The target is the addiction module toxin RelE from Bacteroides, possibly a single domain of the full protein. The site in question combines an exposed β-strand near its N-terminus with the face of a neighbouring helix.

Target sequence: MVREAVKFQFSDDFKVAFKRLLKKYRTLKQDLLKVMDEIQESPSEVGVPLFATVRKMRMAISAKGRGKSGSARLILSLYQQEGIVFFLFIYDKNEMENVSDEFIKEILKDMEDAEN

Starting design, a 79-residue minibinder: NNGEIEMATLMLLNATKGVLVKEVEVELEDKEKILEELIKLAKIAKEIAKAGERPAIYMEFPNGNIHAIDWRELLAQAQ

The predicted pose of the binder on its target:
């Protein structure tokens, strides 16, 4: 009998972006898993609020190695009482400076509609 | 309609070190094998915890969703 604690779901936009970054950074899967563990440990302290349930946080990219300043940005929505985390988008700060709130709102709406 | 066999991926992370310790693919429909492999990972997780580090176990589904597995409870129920 297997008991599950937290469910992590990923938007289509996140999956596409993650797959592209994974080609550049071979450690990205374990880097993401480490962030998922951090979220489980301290859900109320994850990232900084952007709007509504949406938060932005940093994820270290271990494969960048020397000069450890490089990191990815994660956009996520956390529903702590339901035990669900939605990963909405990911980007490398060196490649992209901003992601519009409107873009993220569309992703979130699409995921919430699929939940219903 | 690809005819592909759906696979689950079971993962053990040493979260303290940020290292993926082990990864096992199992057919999603083979629930007995999934449980067997999860128990094996949980035993390794117990050893990581005894050494003062933090293990985490995850199961990834074919659609990409990932569920965290409570490995302590899994071991307790396997007795």
């Amino acid at each position: 009998m297997v008991r599950e604690a937290v469910k992590f779901q990923f938007s289509d936009d996140f999956k596409v972006a993650f797959k592209r970054l994974l080609k550049k950074y071979r450690t990205l899967k374990q880097d993401l898993l480490k962030v998922m563990d951090e979220i489980q440990e301290s859900p109320s302290e994850v990232g900084v609020p952007l709007f509504a349930t949406v938060r932005k946080m940093r994820m270290a990219i271990s494969a960048k190695g020397r000069g450890k300043s490089g990191s990815a940005r994660l956009i996520l929505s956390l529903y702590q009482q339901e035990g669900i985390v939605f990963f909405l988008f990911i980007y490398d700060k060196n490649e992209m400076e901003n992601v519009s709130d409107e873009f993220i709102k569309e992703i979130l709406k699409d995921m919430e509609d699929a939940e219903n | 309609n690809n005819g592909e066999i759906e696979m689950a991926t079971l993962m053990l992370l040493n979260a303290t070190k940020g290292v993926l310790v082990k990864e096992v693919e199992v057919e999603l429909e083979d629930k007995e094998k999934i449980l067997e492999e999860l128990i094996k990972l949980a035993k390794i997780a117990k050893e990581i915890a005894k050494a003062g580090e933090r293990p985490a176990i995850y199961m990834e589904f074919p659609n990409g969703n990932i569920h965290a597995i409570d490995w302590r409870e899994l071991l307790a129920q396997a007795q």

At the outset, the binder's fourth strand pairs with the target's strand through backbone hydrogen bonds, from binder I66 to target F8 and from binder A68 to target V6. Binder M11, L13, Y58 and I66 together cover a hydrophobic patch made of target F10, L33 and M36. Salt bridges link binder R54 to target D37 and binder E60 to target K29. All structures and outcomes here are computed predictions, and none has been tested experimentally. Each step edits the current lead, meaning the best design so far, and is compared with it.

Step 1. When R54Y, A68L and Q77A are introduced, the predicted complex is far weaker. The variant has no reliable placement on the target. Tyrosine at binder position 54 lacks the charge that pairs with target D37, and leucine adds bulk at binder position 68, within the strand pairing. Binder Q77 has no lasting contact to lose, so the other two edits are likelier causes, although their effects cannot be separated.

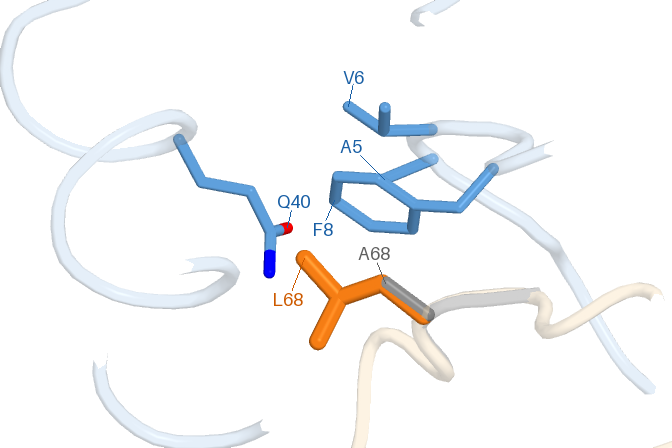
A68L is shown near target A5, V6, F8 and Q40, with the variant laid onto the earlier design's pose, the old side chain gray, the new one orange and target residues blue. The close-ups each come from a single predicted structure, whose polar contacts are dashed; the text counts only contacts that most of the models share.

Step 2. The L20T, N63W, L74M variant is predicted to be a much weaker binder than the current lead. Its binding mode is uncertain. In the lead, binder L20 rests against target Q30 and forms a backbone hydrogen bond with it, binder N63 forms one with target K15, and binder L74 makes no regular contact. A smaller, polar threonine or a bulky tryptophan in the loop could disturb these interactions.

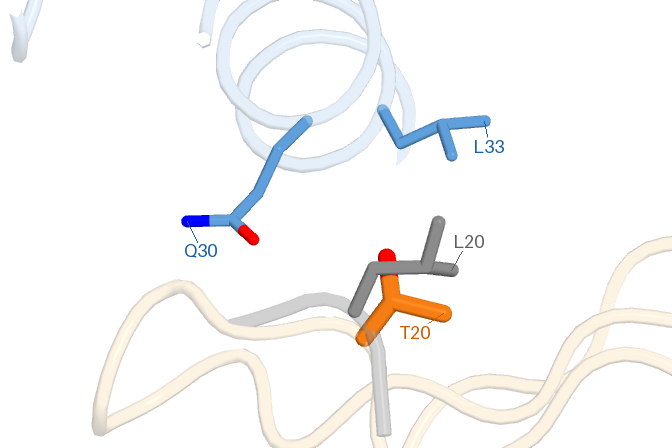
L20T is shown with target Q30 and L33.

Step 3. If M11Y, V19S and I66A are applied, predicted binding falls sharply. No dependable bound arrangement emerges. Alanine removes most of the binder side chain that lies against target F10 and M36, while tyrosine puts a rigid ring where binder M11 meets target L33. Binder V19 only grazes target Q30. Poorer hydrophobic packing is a plausible explanation, but no edit is tested alone.

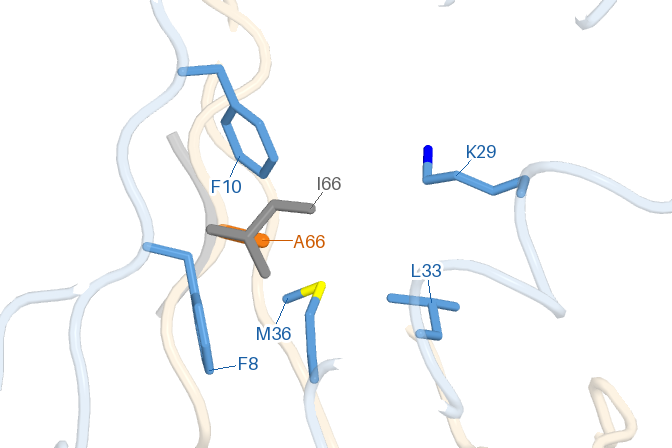
I66A, overlaid on the earlier design's pose, is shown with target F8, F10, K29, L33 and M36.

Step 4. When G18N is introduced, the modelled complex is far tighter. Glycine, in the binder's second strand, makes only marginal contact with target Q30 and K34. Asparagine packs against target K34, hydrogen bonds to target D31 and S62, and makes a backbone hydrogen bond to target Q30. Its amide can both donate and accept hydrogen bonds, which suits this polar surface. The gains appear to outweigh the loss of backbone hydrogen bonds from binder A15 to target K34 and from binder L20 to target Q30. G18N is carried forward.

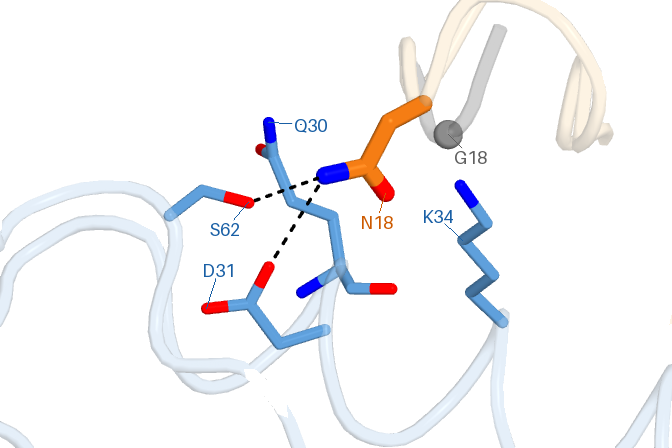
G18N is shown with target Q30, D31, K34 and S62.

Step 5. The R54K variant is predicted to bind more weakly than the current lead. In the lead, binder R54 now forms salt bridges with target D37 and E41. Lysine keeps these bridges and also packs against the same residues, so the contacts do not explain the decline. Arginine is retained.

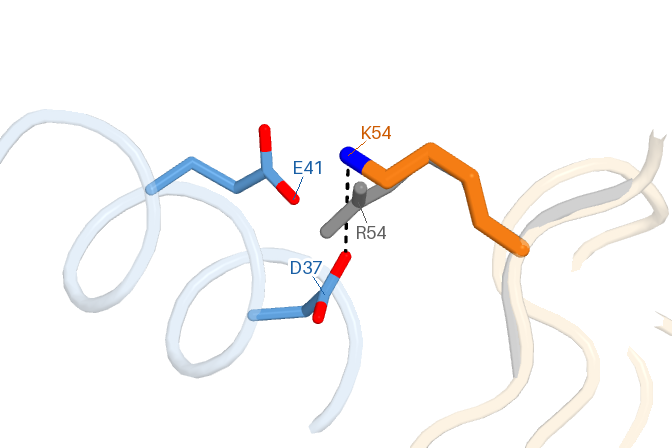
R54K is shown with target D37 and E41.

Step 6. If L13E, A68D and E73L are applied, binding is expected to drop steeply. The variant cannot be positioned with confidence. Glutamate replaces the binder leucine that lies against target L33 and K34, and aspartate, a poor strand former, enters the pairing with target V6. Either charge could be costly to bury. Binder E73 has only glancing contact with target V2 and R3 beforehand.

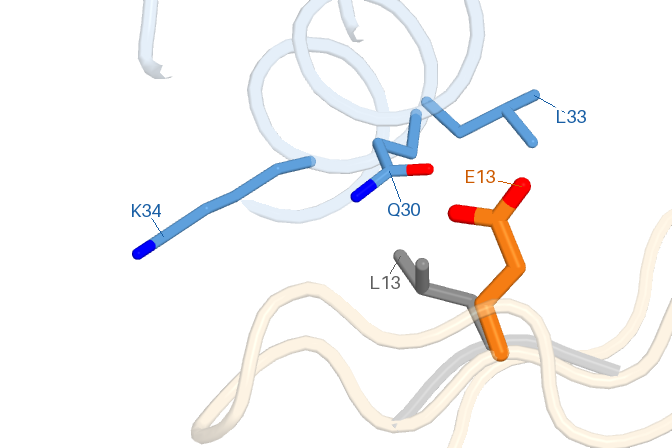
L13E, overlaid on the earlier design's pose, is shown with target Q30, L33 and K34.

Step 7. When A56R is introduced, the predicted complex is much weaker. Alanine, in the binder's third strand, sits against target D37. Arginine forms salt bridges with target D37 and E41 and packs against target Q40, and binder I66 gains contact with target F8. However, binder N18 loses its hydrogen bonds to target D31 and S62, and binder L13 loses contact with target K34. The long side chain may shift the binder enough to cost more elsewhere than it gains locally.

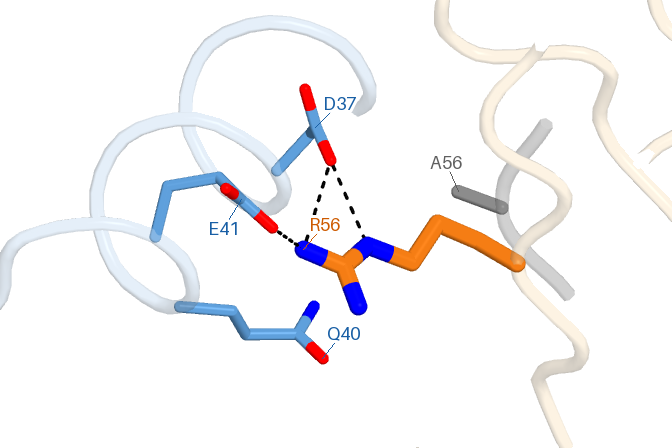
A56R is shown with target D37, Q40 and E41.

Step 8. The N65D variant is predicted to be a stronger binder than the current lead. Asparagine in the binder's fourth strand packs against target Q9, whereas aspartate only brushes target F8 and Q9, so direct contacts do not account for the gain. A negative charge might be favored by the lysines in this part of the target, such as K7 and K15. N65D joins G18N in the lead.

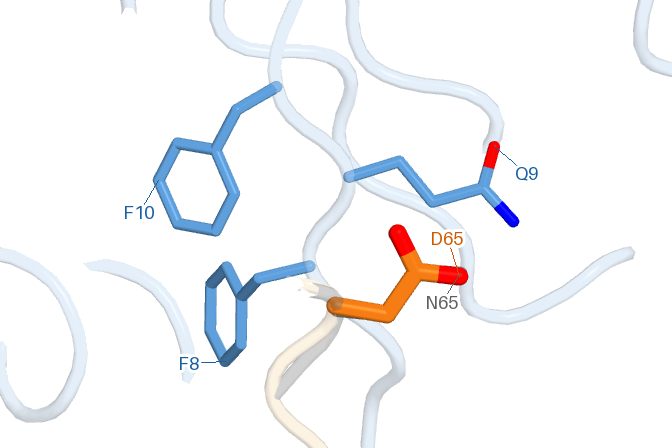
N65D is shown with target F8, Q9 and F10.

Step 9. If A68L, D70Q and E73D are applied, computed binding goes down by a large margin. Binder L68 keeps the backbone pairing with target V6 but now presses against target Q40, which loses its hydrogen bond to binder Y58. Binder position 70 trades a faint contact with target R3 for one with target Q40, and binder D73 no longer lies against target R3 as the longer glutamate does. Crowding at target Q40 and a looser hold on the target's N-terminus may both contribute.

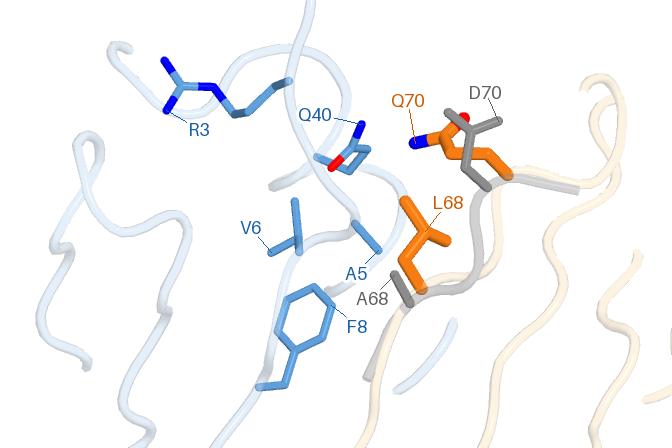
A68L and D70Q are shown with target R3, A5, V6, F8 and Q40.

Step 10. When A56R is introduced again, now alongside N65D, the modelled complex is weaker. Arginine keeps the alanine's packing against target D37, reaches target Q40 and bridges to target D37 and E41, while binder A68 gains packing against target V6. Once more, binder N18 loses its hydrogen bonds to target D31 and S62, and binder L13 parts from target K34. The repetition supports the trade-off inferred in step 7.

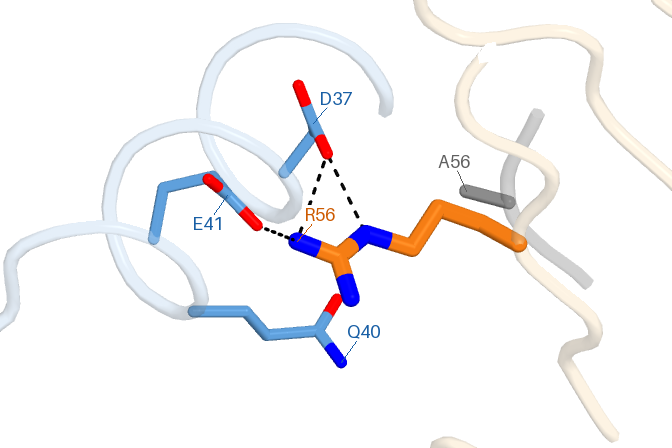
A56R is shown beside target D37, Q40 and E41.

Step 11. The I39L variant is about equal to the current lead in predicted binding. Neither side chain, in the binder's first helix, makes a persistent contact with the target, which fits a neutral exchange between similar hydrophobic residues. The edit is not kept.

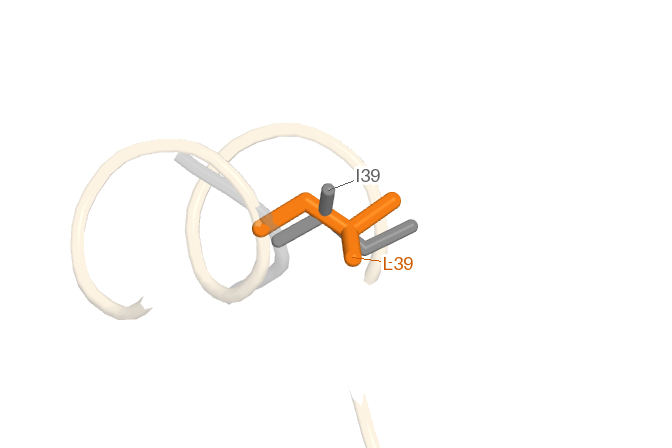
I39L is shown, with no target residue close enough to be drawn.

Step 12. If T16E, A68M and Q77Y are applied, predicted binding declines greatly. No well-defined complex results. In the lead, binder T16 and Q77 only skim target K34 and R3, respectively, while binder A68 pairs with target V6. Methionine could crowd the paired strands, although the accompanying edits may also be responsible.

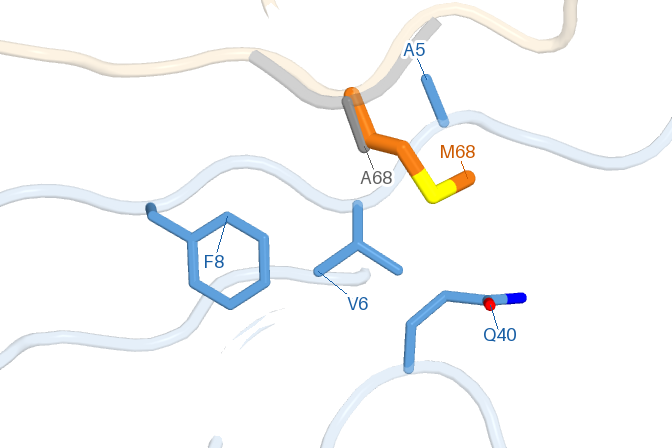
A68M is shown with target A5, V6, F8 and Q40.

Step 13. When M59I is introduced, the computed complex is about as tight as before. The position lies between binder Y58 and E60, both at the interface, yet neither methionine nor isoleucine engages the target. Side chains alternate direction along a strand, so this one probably faces the binder's interior. The lead keeps methionine.

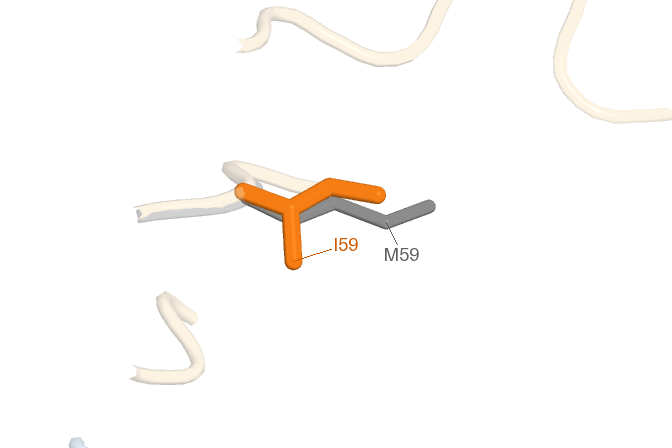
M59I is shown, with no target residue near enough to appear.

Step 14. The M11A, A15G, D65L variant is predicted to bind far more weakly than the current lead. Its position on the target is unresolved. In this lead, binder A15 packs against target D37 and again has a backbone hydrogen bond to target K34. Binder M11 lightly contacts target K29 and L33, as binder D65 does target F8 and Q9. Glycine may loosen the loop, alanine removes hydrophobic surface, and leucine discards the charge added in step 8. Any of these could matter.

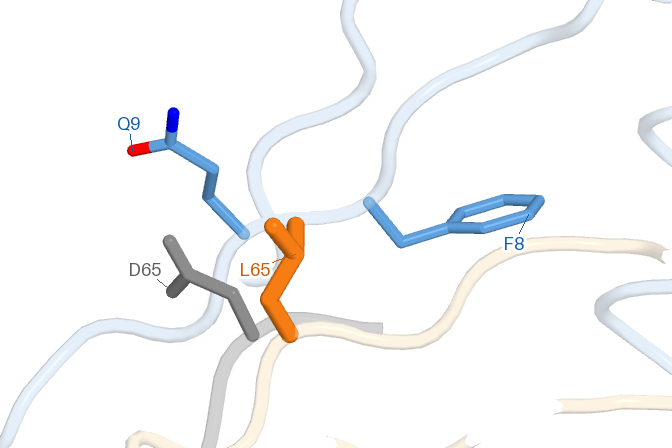
D65L is shown with target F8 and Q9.

Step 15. If K31E is applied, predicted binding stays essentially flat. Lysine in the binder's first helix scarcely reaches target M1, and glutamate makes no sustained contact. The position seems too peripheral for a charge reversal to matter, and the lead is unchanged.

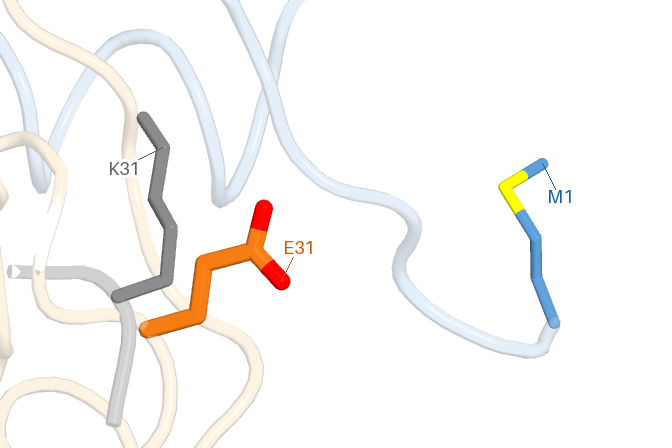
K31E is shown with target M1.

Step 16. When L13E, N18W and A68R are introduced, the predicted complex is far weaker. The variant again lacks a trustworthy bound position. Tryptophan is unlikely to reproduce the hydrogen bonds from binder N18 to target D31 and S62. Glutamate replaces the leucine lying against target L33 and K34, and arginine brings bulk and charge to the pairing with target V6. Their individual costs are unknown.

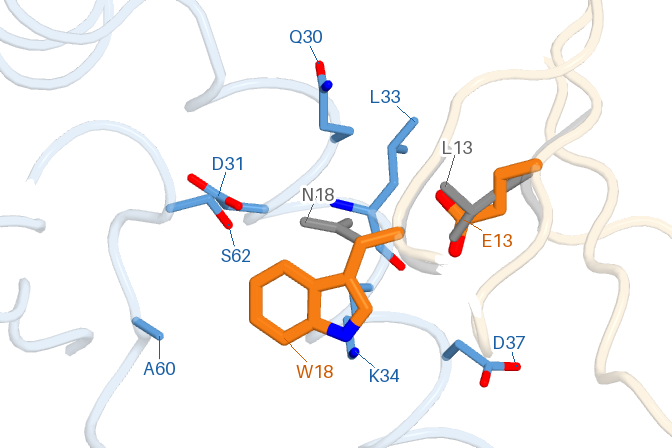
N18W and L13E, overlaid on the earlier design's pose, are shown with target Q30, D31, L33, K34, D37, A60 and S62.

Step 17. The L13R, R54K, A56R variant is predicted to bind more strongly than the current lead. Binder R13 keeps the leucine's contact with target L33, gives up target K34, and both packs against and forms a salt bridge with target D37. Binder K54 bridges to target E41 but not D37, and binder R56 also bridges to target E41 while lying against target D37 and Q40. Binder Y58 gains a hydrogen bond to target D37 and loses one to the backbone of target L33. Binder I66 and A68 add packing against target F8 and V6, respectively, while binder N18 loses its hydrogen bonds to target D31 and S62.

R54K and A56R each lower predicted binding alone, and the same N18 bonds are lost in steps 7 and 10, so that loss does not decide the outcome by itself. The basic residues may share the acidic patch more effectively as a set. L13R is never tested alone, so the gain belongs to the combination, and all three edits are carried forward.

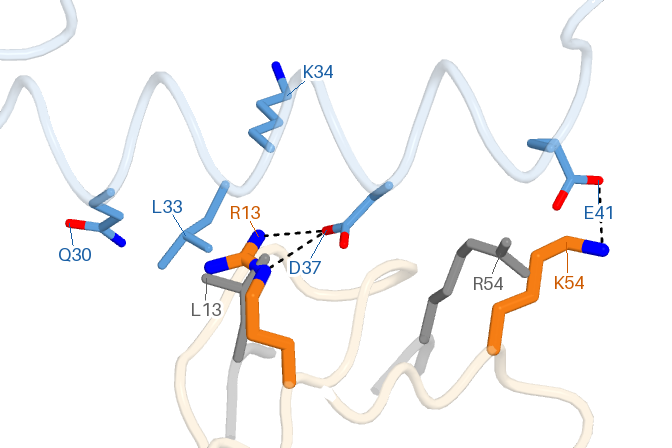
L13R and R54K are shown with target Q30, L33, K34, D37 and E41.

Step 18. If K54A is applied, binding is expected to stay about level. Alanine gives up the lysine's packing and salt bridge with target E41. Binder R56 also pairs with that residue in the lead, which may make the lysine redundant. The edit is not adopted.

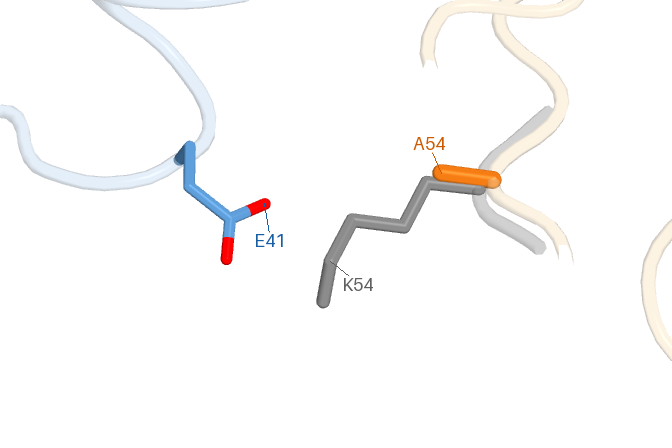
K54A is shown with target E41.

The best design overall is the lead from step 17, which carries L13R, G18N, R54K, A56R and N65D. It is predicted to bind far better than the starting design, and its interface is modelled with confidence.

Final sequence: NNGEIEMATLMLRNATKNVLVKEVEVELEDKEKILEELIKLAKIAKEIAKAGEKPRIYMEFPNGDIHAIDWRELLAQAQ

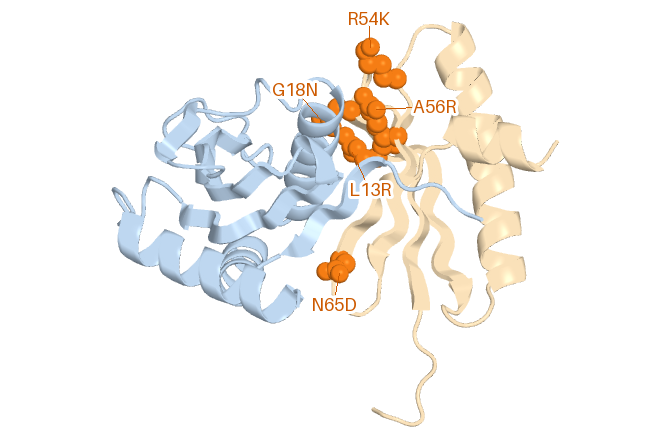
The whole final complex is shown with the target pale blue, the binder pale orange and the side chains that differ from the start as orange spheres.

Against this target, the predictions favor a binder that pairs with the exposed strand and covers the adjacent hydrophobic patch. In the final model, binder I66, A68 and D70 make backbone hydrogen bonds along target R3 to F8. Binder I66 supplies a hydrophobic side chain for target F8, F10 and M36, and binder Y58 combines aromatic packing against target L33 and M36 with hydrogen bonds to target D37 and Q40. A small residue appears preferable at binder position 68, since every variant with leucine, methionine, aspartate or arginine there is predicted to be far weaker, though each also carries other edits.

Around this core, the predictions favor polar and charged side chains: asparagine at binder position 18, which gives the largest gain from a single edit, aspartate at binder position 65, and basic residues at binder positions 13 and 56 facing target D37 and E41. Binder E60 provides an acidic partner for target K29. With binder R13 and R56 present, the charge at position 54 appears dispensable, and the edits tried at binder positions 31, 39 and 59 make little difference. The predictions argue against R54K or A56R alone and, less certainly because the evidence comes from combined edits, against glutamate at binder position 13, tryptophan at 18, alanine at 66 or anything larger than alanine at 68.